Substitutions in a nanobody directed at a bS18 acetyltransferase

The target is the [ribosomal protein bS18]-alanine N-acetyltransferase of an unclassified member of candidate division Zixibacteria.

Target sequence: MCPEVEHITIERMGENDLEEVARLERLCFSDPWSKKSFEEELKHRFSIPLVVKCNTRVIGYVCLWHLYDQMEIANFAISPEHRGKGIGKMMMERVLLEAKKRGCSSVMLSVRESNLSALSLYAKSGFIEVERRKNYYRHPTEDAIIMMRNL

Starting nanobody, numbered sequentially along the chain: DVQLVESGGGLVQPGGSLRLSCAYSGSLYSNAVMDWYRQAPGKERELVAGIVRLAPDTADSTNYADSVKGRFTISRDSAKNTVYLQMNSLKPEDTAVYYCNAFQRKYPDIYDYWGQGTQVTVSS

Co-folded model of the target and the binder:
């Protein structure tokens, strides 16, 4: 448990973070990305992988894709024991800053329709639903809600 | 499985025009990122132009390398599953093999597909 928000940093994800990130991914999602997927994020041409740390411990992460004048949030997670403490809002503020810094006109994401807490965070951050993709997620099968925010 | 097939390359004089086509399979999502790259002999592969449409009712987002702005235009015809690169005012420096690339997510995996390439030669 991170004792104070002031000890939280957001930095570029590195190879030394991958084991902990993959562990959190398996804890947070029923159909998780593999460790190999995170390894590819470190190298991919438009990827901006970020990790949220309390001191040296990974407590969250976000994988961004800079797609020309648009940004996609490809993955976004907070460790369960650190939820409900404003960290999600802090992470989202950093995402919007990264997008604005790069001149993006919008940010996009997908989310399971059953993920009410994530939907609430995104709505409070100015995202609106623009599409649904049927059976996009697996394990279990579920529709995705596609959300977008203009900048 | 996604396949990309480029066509339209050839030999052209300086100042001429060519239109490249990249036909793709129908299993590619409409919001896939579609790019044209090129590789001249002895050089690294470089991005030429890209196009993406994040949602069905939105405008395309495009990007161009500085060296081709104003001369090249990327476009997409989703009904024909084809991406085009219109190349005008061609210069010898545009001589390269041109590759079509597609990038997409089929959750939880990501996929990066490449065509075989088409030769463009700009020569007197």
């Amino acid at each position: 448990m991170c004792p104070e928000v002031e000890h939280i940093t957001i930095e570029r994800m590195g190879e030394n973070d991958l084991e902990e990130v993959a562990r959190l991914e398996r804890l947070c999602f029923s159909d998780p990305w593999s460790k190999k997927s995170f390894e590819e994020e470190l190298k991919h041409r438009f990827s901006i992988p970020l990790v949220v740390k309390c001191n040296t411990r990974v407590i969250g992460y976000v994988c961004l894709w800079h797609l020309y004048d648009q940004m996609e949030i490809a993955n976004f997670a907070i460790s369960p024991e650190h939820r409900g403490k404003g960290i999600g809002k802090m992470m989202m503020e950093r995402v919007l800053l990264e997008a604005k810094k790069r001149g993006c006109s919008s940010v996009m994401l997908s989310v399971r329709e059953s993920n009410l807490s994530a939907l609430s965070l995104y709505a409070k951050s100015g995202f609106i639903e623009v599409e649904r993709r049927k059976n996009y997620y697996r394990h279990p099968t579920e529709d995705a809600i596609i959300m977008m925010r203009n900048l | 499985d996604v396949q990309l097939v480029e066509s339209g390359g050839g030999l052209v004089q300086p100042g001429g025009s060519l239109r490249l086509s990249c036909a793709y399979s129908g299993s590619l999502y409409s919001n896939a990122v579609m790019d044209w790259y090129r590789q001249a002999p002895g050089k690294e592969r470089e991005l030429v132009a890209g196009i993406v449409r994040l949602a069905p009712d939105t405008a395309d987002s495009t990007n161009y390398a500085d060296s081709v702005k104003g001369r090249f235009t990327i476009s997409r015809d989703s009904a024909k599953n084809t991406v085009y690169l219109q190349m005008n005012s061609l210069k010898p420096e545009d001589t390269a093999v041109y590759y079509c690339n597609a990038f997409q997510r089929k959750y939880p995996d990501i996929y990066d597909y490449w065509g075989q390439g088409t030769q463009v030669t700009v020569s007197s």

All structures and binding outcomes here come from prediction, and none has been measured.

In the F103Y mutant, predicted recognition of the target is intact. Tyrosine at this CDR3 position rests against target H44, F46 and W65, just as phenylalanine does. The added hydroxyl seems to be tolerated without bringing any benefit, and the starting design remains the current lead.

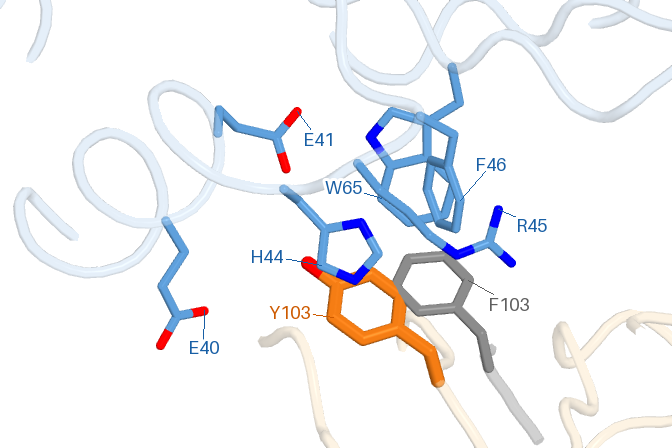
F103Y beside target H44, F46 and W65, with the old side chain in gray, the new one in orange and target residues in blue. Each close-up shows one of several predicted models, with close polar atoms joined by dashes; only those that persist from model to model count as bonds in the text.

The predicted verdict on S30E+D35N+A55L is that binding worsens sharply. In CDR1, N35 keeps the hydrogen bond to target Y68 but, lacking a charge, gives up the salt bridge to target R45. E30 finds no stable partner, and the bond from binder N31 to target R133 disappears. In CDR2, L55 makes fuller contact with target V130 and M148 than alanine does. The lost polar interactions may outweigh this packing, although the three effects cannot be separated.

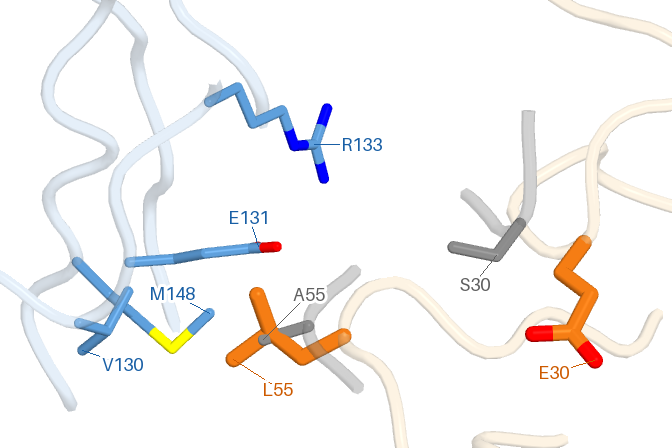
A55L and S30E with target V130, E131, R133 and M148.

The D112G mutant is predicted to bind about as well as the current lead, and is not adopted. Glycine removes a salt bridge between CDR3 and target R45, apparently at little cost. Since binder D35 also pairs with that arginine, the second acidic partner may be redundant.

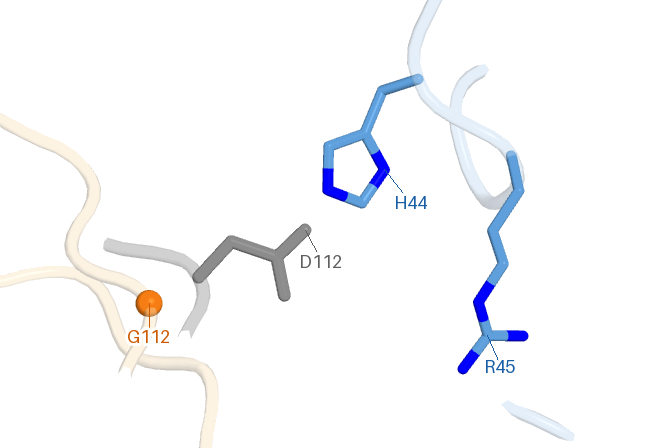
D112G near target H44 and R45.

For G50I+L54T+R105M, expected binding is far lower. No reliable complex emerges, so only the old contacts offer clues. In CDR2, G50 grazes target Y68 and L54 lies against target Q70 and M108. In CDR3, R105 reaches target W33 and W65 and hydrogen-bonds to the backbone of A74, which methionine cannot do in the same way. Crowding at position 50 or lost packing at 54 could also contribute.

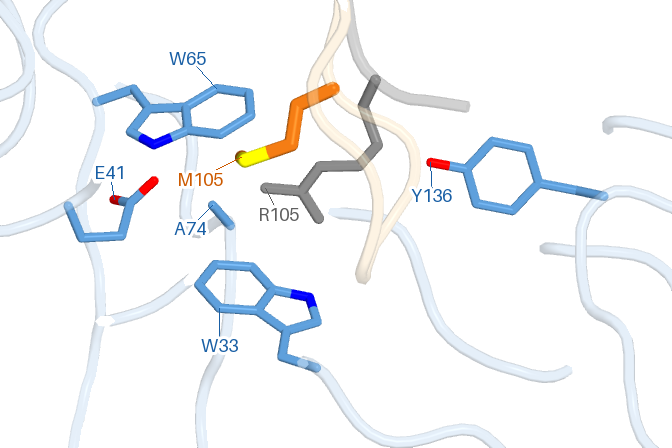
R105M, laid onto the earlier design's pose, with target W33, W65 and A74.

In the F103L+R105Q+P108V mutant, modelled recognition is poorer. Of their former target partners, L103 retains only F46 and Q105 only W65, while V108 lies against target W33 instead of D31. Shortening two side chains together plausibly leaves this aromatic patch underfilled, but no single substitution can be blamed.

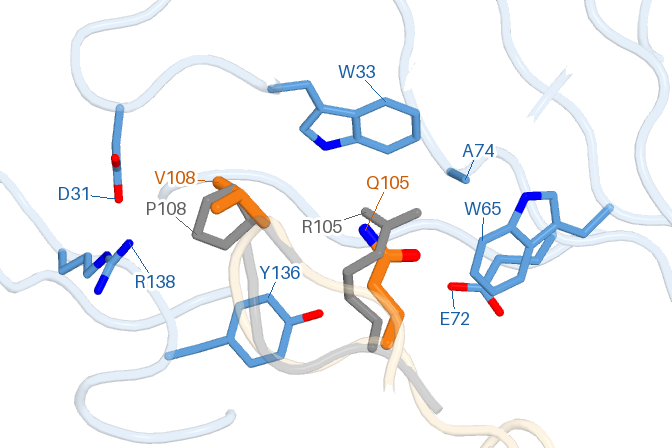
R105Q and P108V among target D31, W33, W65 and A74.

With I110V, the computed verdict is improved binding, and this mutant becomes the current lead. Both residues pack against target W65 from CDR3, so the contacts do not explain the gain. Valine, one carbon smaller, may simply fit more easily beside the indole ring.

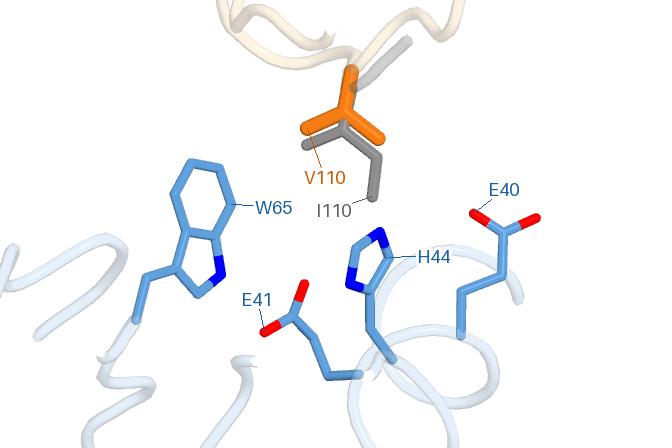
I110V beside target H44 and W65.

The T58L+R105W+P108W mutant is predicted to be a much weaker binder than the current lead. L58 in CDR2 adds target M108 to its contact with M148, and W108 adds target R138. W105 settles against target W65, L67 and E72, leaving W33 and forfeiting the bond to the A74 backbone. The extra bulk seems a poor exchange for the arginine's interactions, although either of the other substitutions may share the cost.

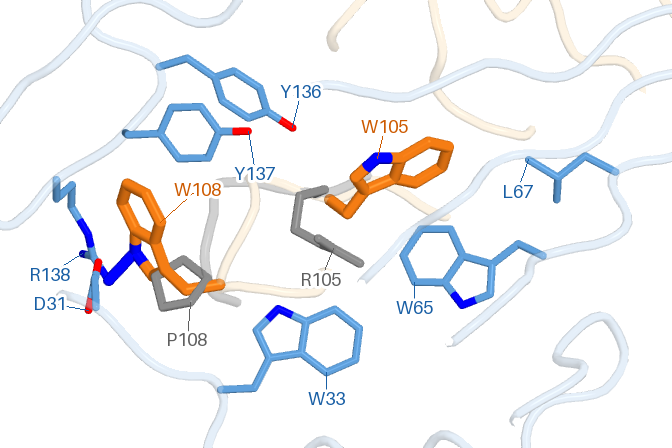
R105W and P108W with target D31, W33, W65, L67 and R138.

For Y107S, predicted binding holds steady, and the current lead is kept. The CDR3 tyrosine hydrogen-bonds to the backbone of target D31 and packs against D31, W33, Y136 and Y137, whereas serine only brushes this region. The contacts give no reason why so large a loss is tolerated, a reminder that a well-connected residue need not be essential.

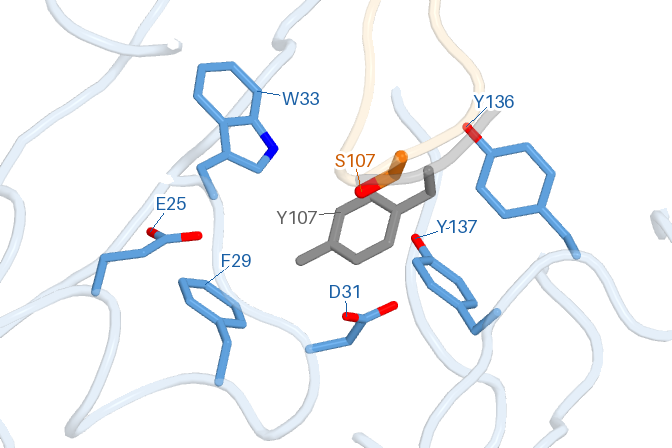
Y107S with target D31, W33, Y136 and Y137.

In the V33E+P56H+R105L mutant, predicted recognition is far poorer, and the nanobody cannot be placed with confidence. E33 puts a charge in CDR1 where valine meets target L67 and Y68, a largely nonpolar surface. H56 replaces a CDR2 proline lying against target E131, and L105 cannot donate the arginine's side-chain hydrogen bond. Any of these could undermine the interface.

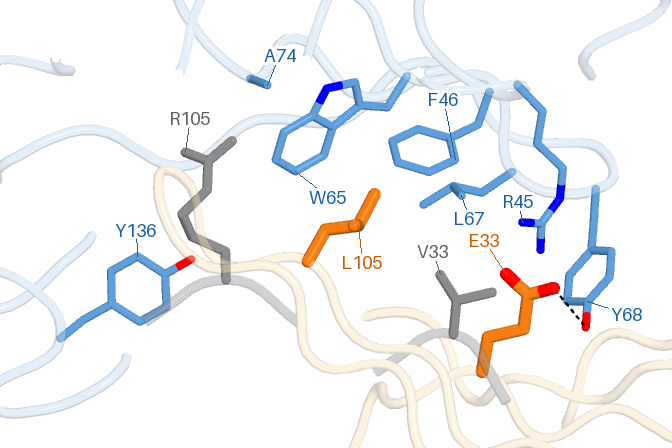
R105L and V33E with target F46, W65, L67, Y68 and A74.

The modelled verdict on L54R is an improvement in binding, and the substitution is carried forward. Leucine packs against target Q70 and M108, with a backbone hydrogen bond to Q70. Arginine keeps M108, exchanges Q70 for L67 and forms a salt bridge with target E72. The gain probably reflects a side chain whose aliphatic stem covers nonpolar residues while its tip reaches an acid.

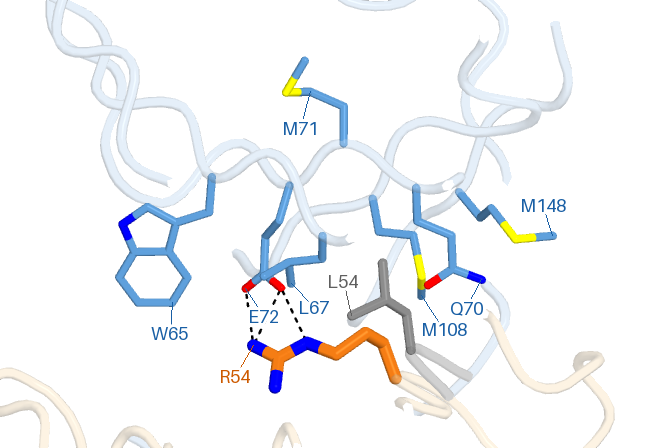
L54R with target L67, Q70, E72 and M108.

The L28I+R54I+F103L mutant is computed to be a stronger binder than the current lead, and replaces it. I54 gives up the E72 salt bridge and packs against target Q70, M108 and M148, which suggests that nonpolar contact can also serve at this site. L103 keeps target F46 and W65 but leaves H44, and position 28 in CDR1 has no stable contact before or after.

Elsewhere, binder Y29 gains target Y136, and binder N31 gains target M108 and a hydrogen bond to R133. Binder R105 leaves target W65 and A74, and now lies against W33 with a backbone hydrogen bond to Y136. The improvement belongs to the three substitutions jointly, but it shows that L103, present in an earlier weaker mutant, can be accommodated.

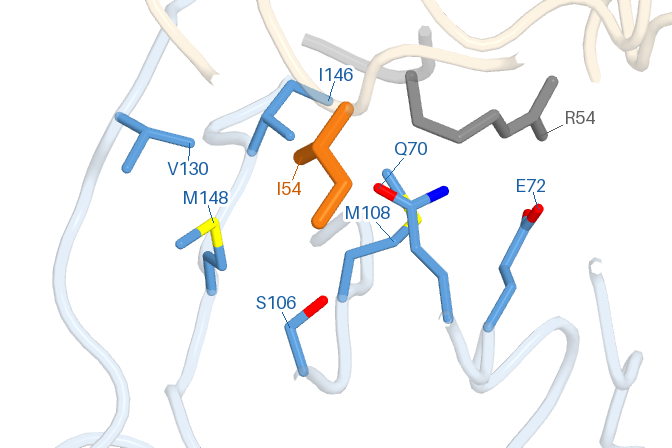
R54I with target Q70, E72, M108 and M148.

For Y29M+Y107L+V110F, expected binding is much lower. M29 in CDR1 loses target Y136 and only grazes R133, while binder N31 loses its hold on target M108 and R133. L107 leaves the D31, W33, Y136 and Y137 site for target W65, against which the larger F110 also packs, along with H44. Because serine is tolerated at 107 in an earlier lead, a loosened CDR1 or crowding around W65 seems a likelier cause than the loss of Y107 itself.

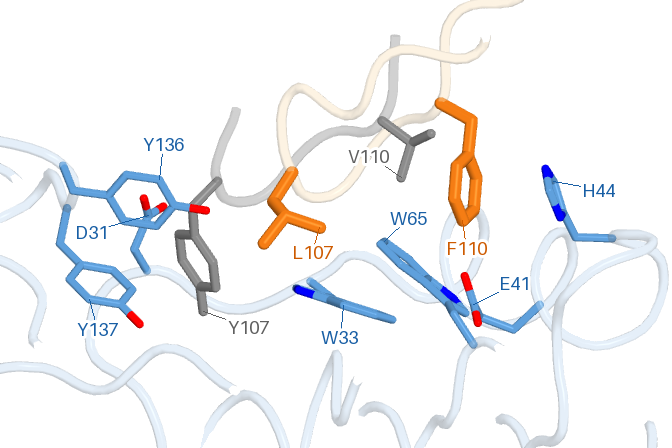
Y107L and V110F with target W33, H44, W65, Y136 and Y137.

In the P56H+L103Y+R105K mutant, computed recognition is far poorer. The new residues all form hydrogen bonds to the target: H56 to E131, Y103 to E41 and K105 to the A74 backbone. However, the nanobody shifts, K105 lacks the arginine's contacts with target W33 and Y136, and CDR1 loses packing against target R133, M108 and Y68. New bonds apparently do not compensate for the altered fit, and keeping a positive charge at 105 is not enough to preserve this mutant's predicted binding.

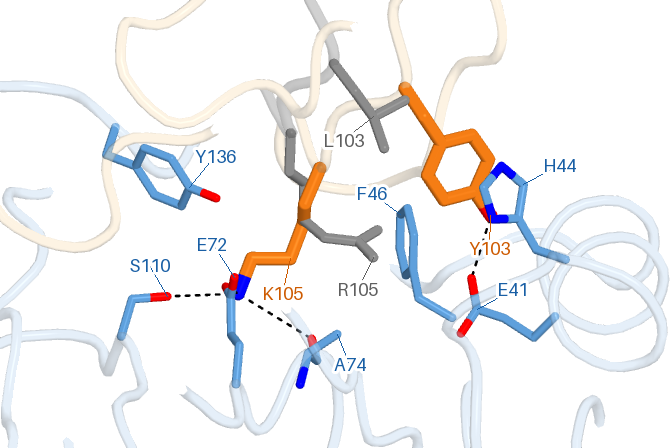
R105K and L103Y with target E41, H44, F46, A74 and Y136.

For P56H alone, the predicted verdict is worsened binding. Histidine makes a backbone hydrogen bond to target E131 in place of proline's packing, while binder Y29, N31 and I54 lose target Y136, M108 and M148, respectively. Proline's rigidity may hold CDR2 in a shape that supports these contacts. This substitution could thus explain part of the larger losses in the two combinations containing it.

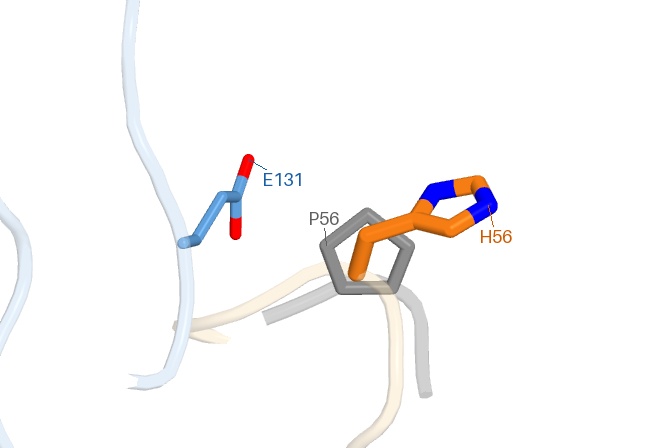
P56H beside target E131.

The G50L+I51M+R105W mutant is predicted to be a far weaker binder than the current lead, and yields no dependable model of the complex. G50 and I51 in CDR2 make only glancing contact with target Y68, and R105 engages target W33 and Y136. Both mutants that enlarge G50 lack a defined binding mode, but both also replace R105, so the cause remains open.

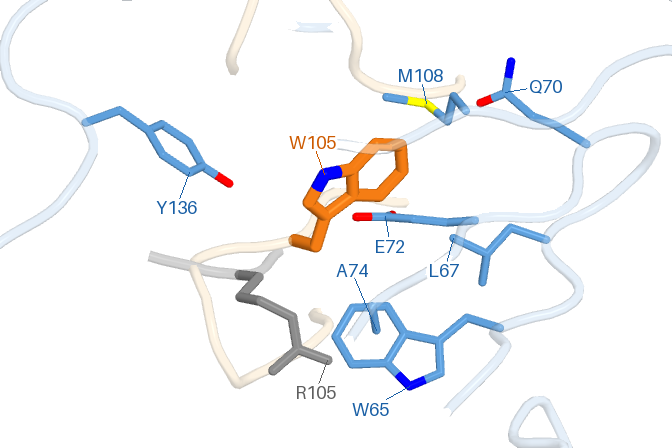
R105W with target W65, L67, E72, A74 and Y136.

The best design overall is L28I+L54I+F103L+I110V. It is predicted to bind far better than the starting nanobody, and its interface is modelled with confidence.

Final sequence: DVQLVESGGGLVQPGGSLRLSCAYSGSIYSNAVMDWYRQAPGKERELVAGIVRIAPDTADSTNYADSVKGRFTISRDSAKNTVYLQMNSLKPEDTAVYYCNALQRKYPDVYDYWGQGTQVTVSS

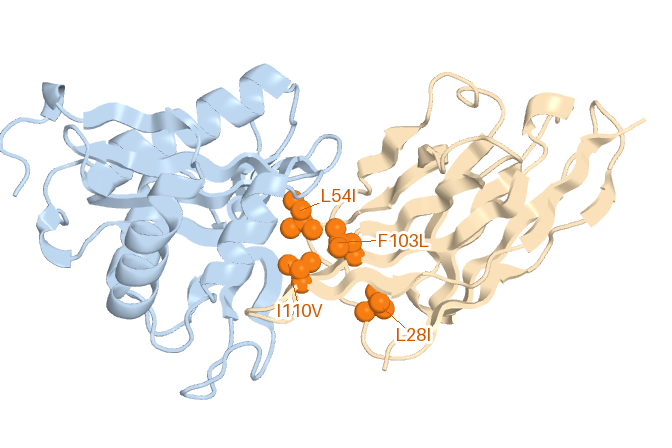
The final complex, with the target in pale blue, the nanobody in pale orange and the side chains that differ from the start as orange spheres.

Against this target, the predictions favor modest nonpolar side chains in CDR3: valine at 110 against target W65, and leucine or an aromatic ring at 103 against target F46 and W65. Position 54 suits either an arginine reaching target E72 or, in the best combination, an isoleucine against target M108 and M148. Proline is preferred at 56. Arginine is the safest choice at 105, since every mutant replacing it fares worse, although none changes it alone.

In CDR1, the favored design keeps Y29 and N31 against target R133, nonpolar V33 against target F46, L67 and Y68, and acidic D35 paired with target R45. Binder Y107 and D112 appear individually dispensable where tested. The predictions argue against histidine at 56 and, less firmly because the evidence comes from combinations, against bulk at 50, 108 or 110, a charge at 33 and loss of the charge at 35. Throughout, a gained hydrogen bond or extra contact is an unreliable guide unless the rest of the interface stays in place.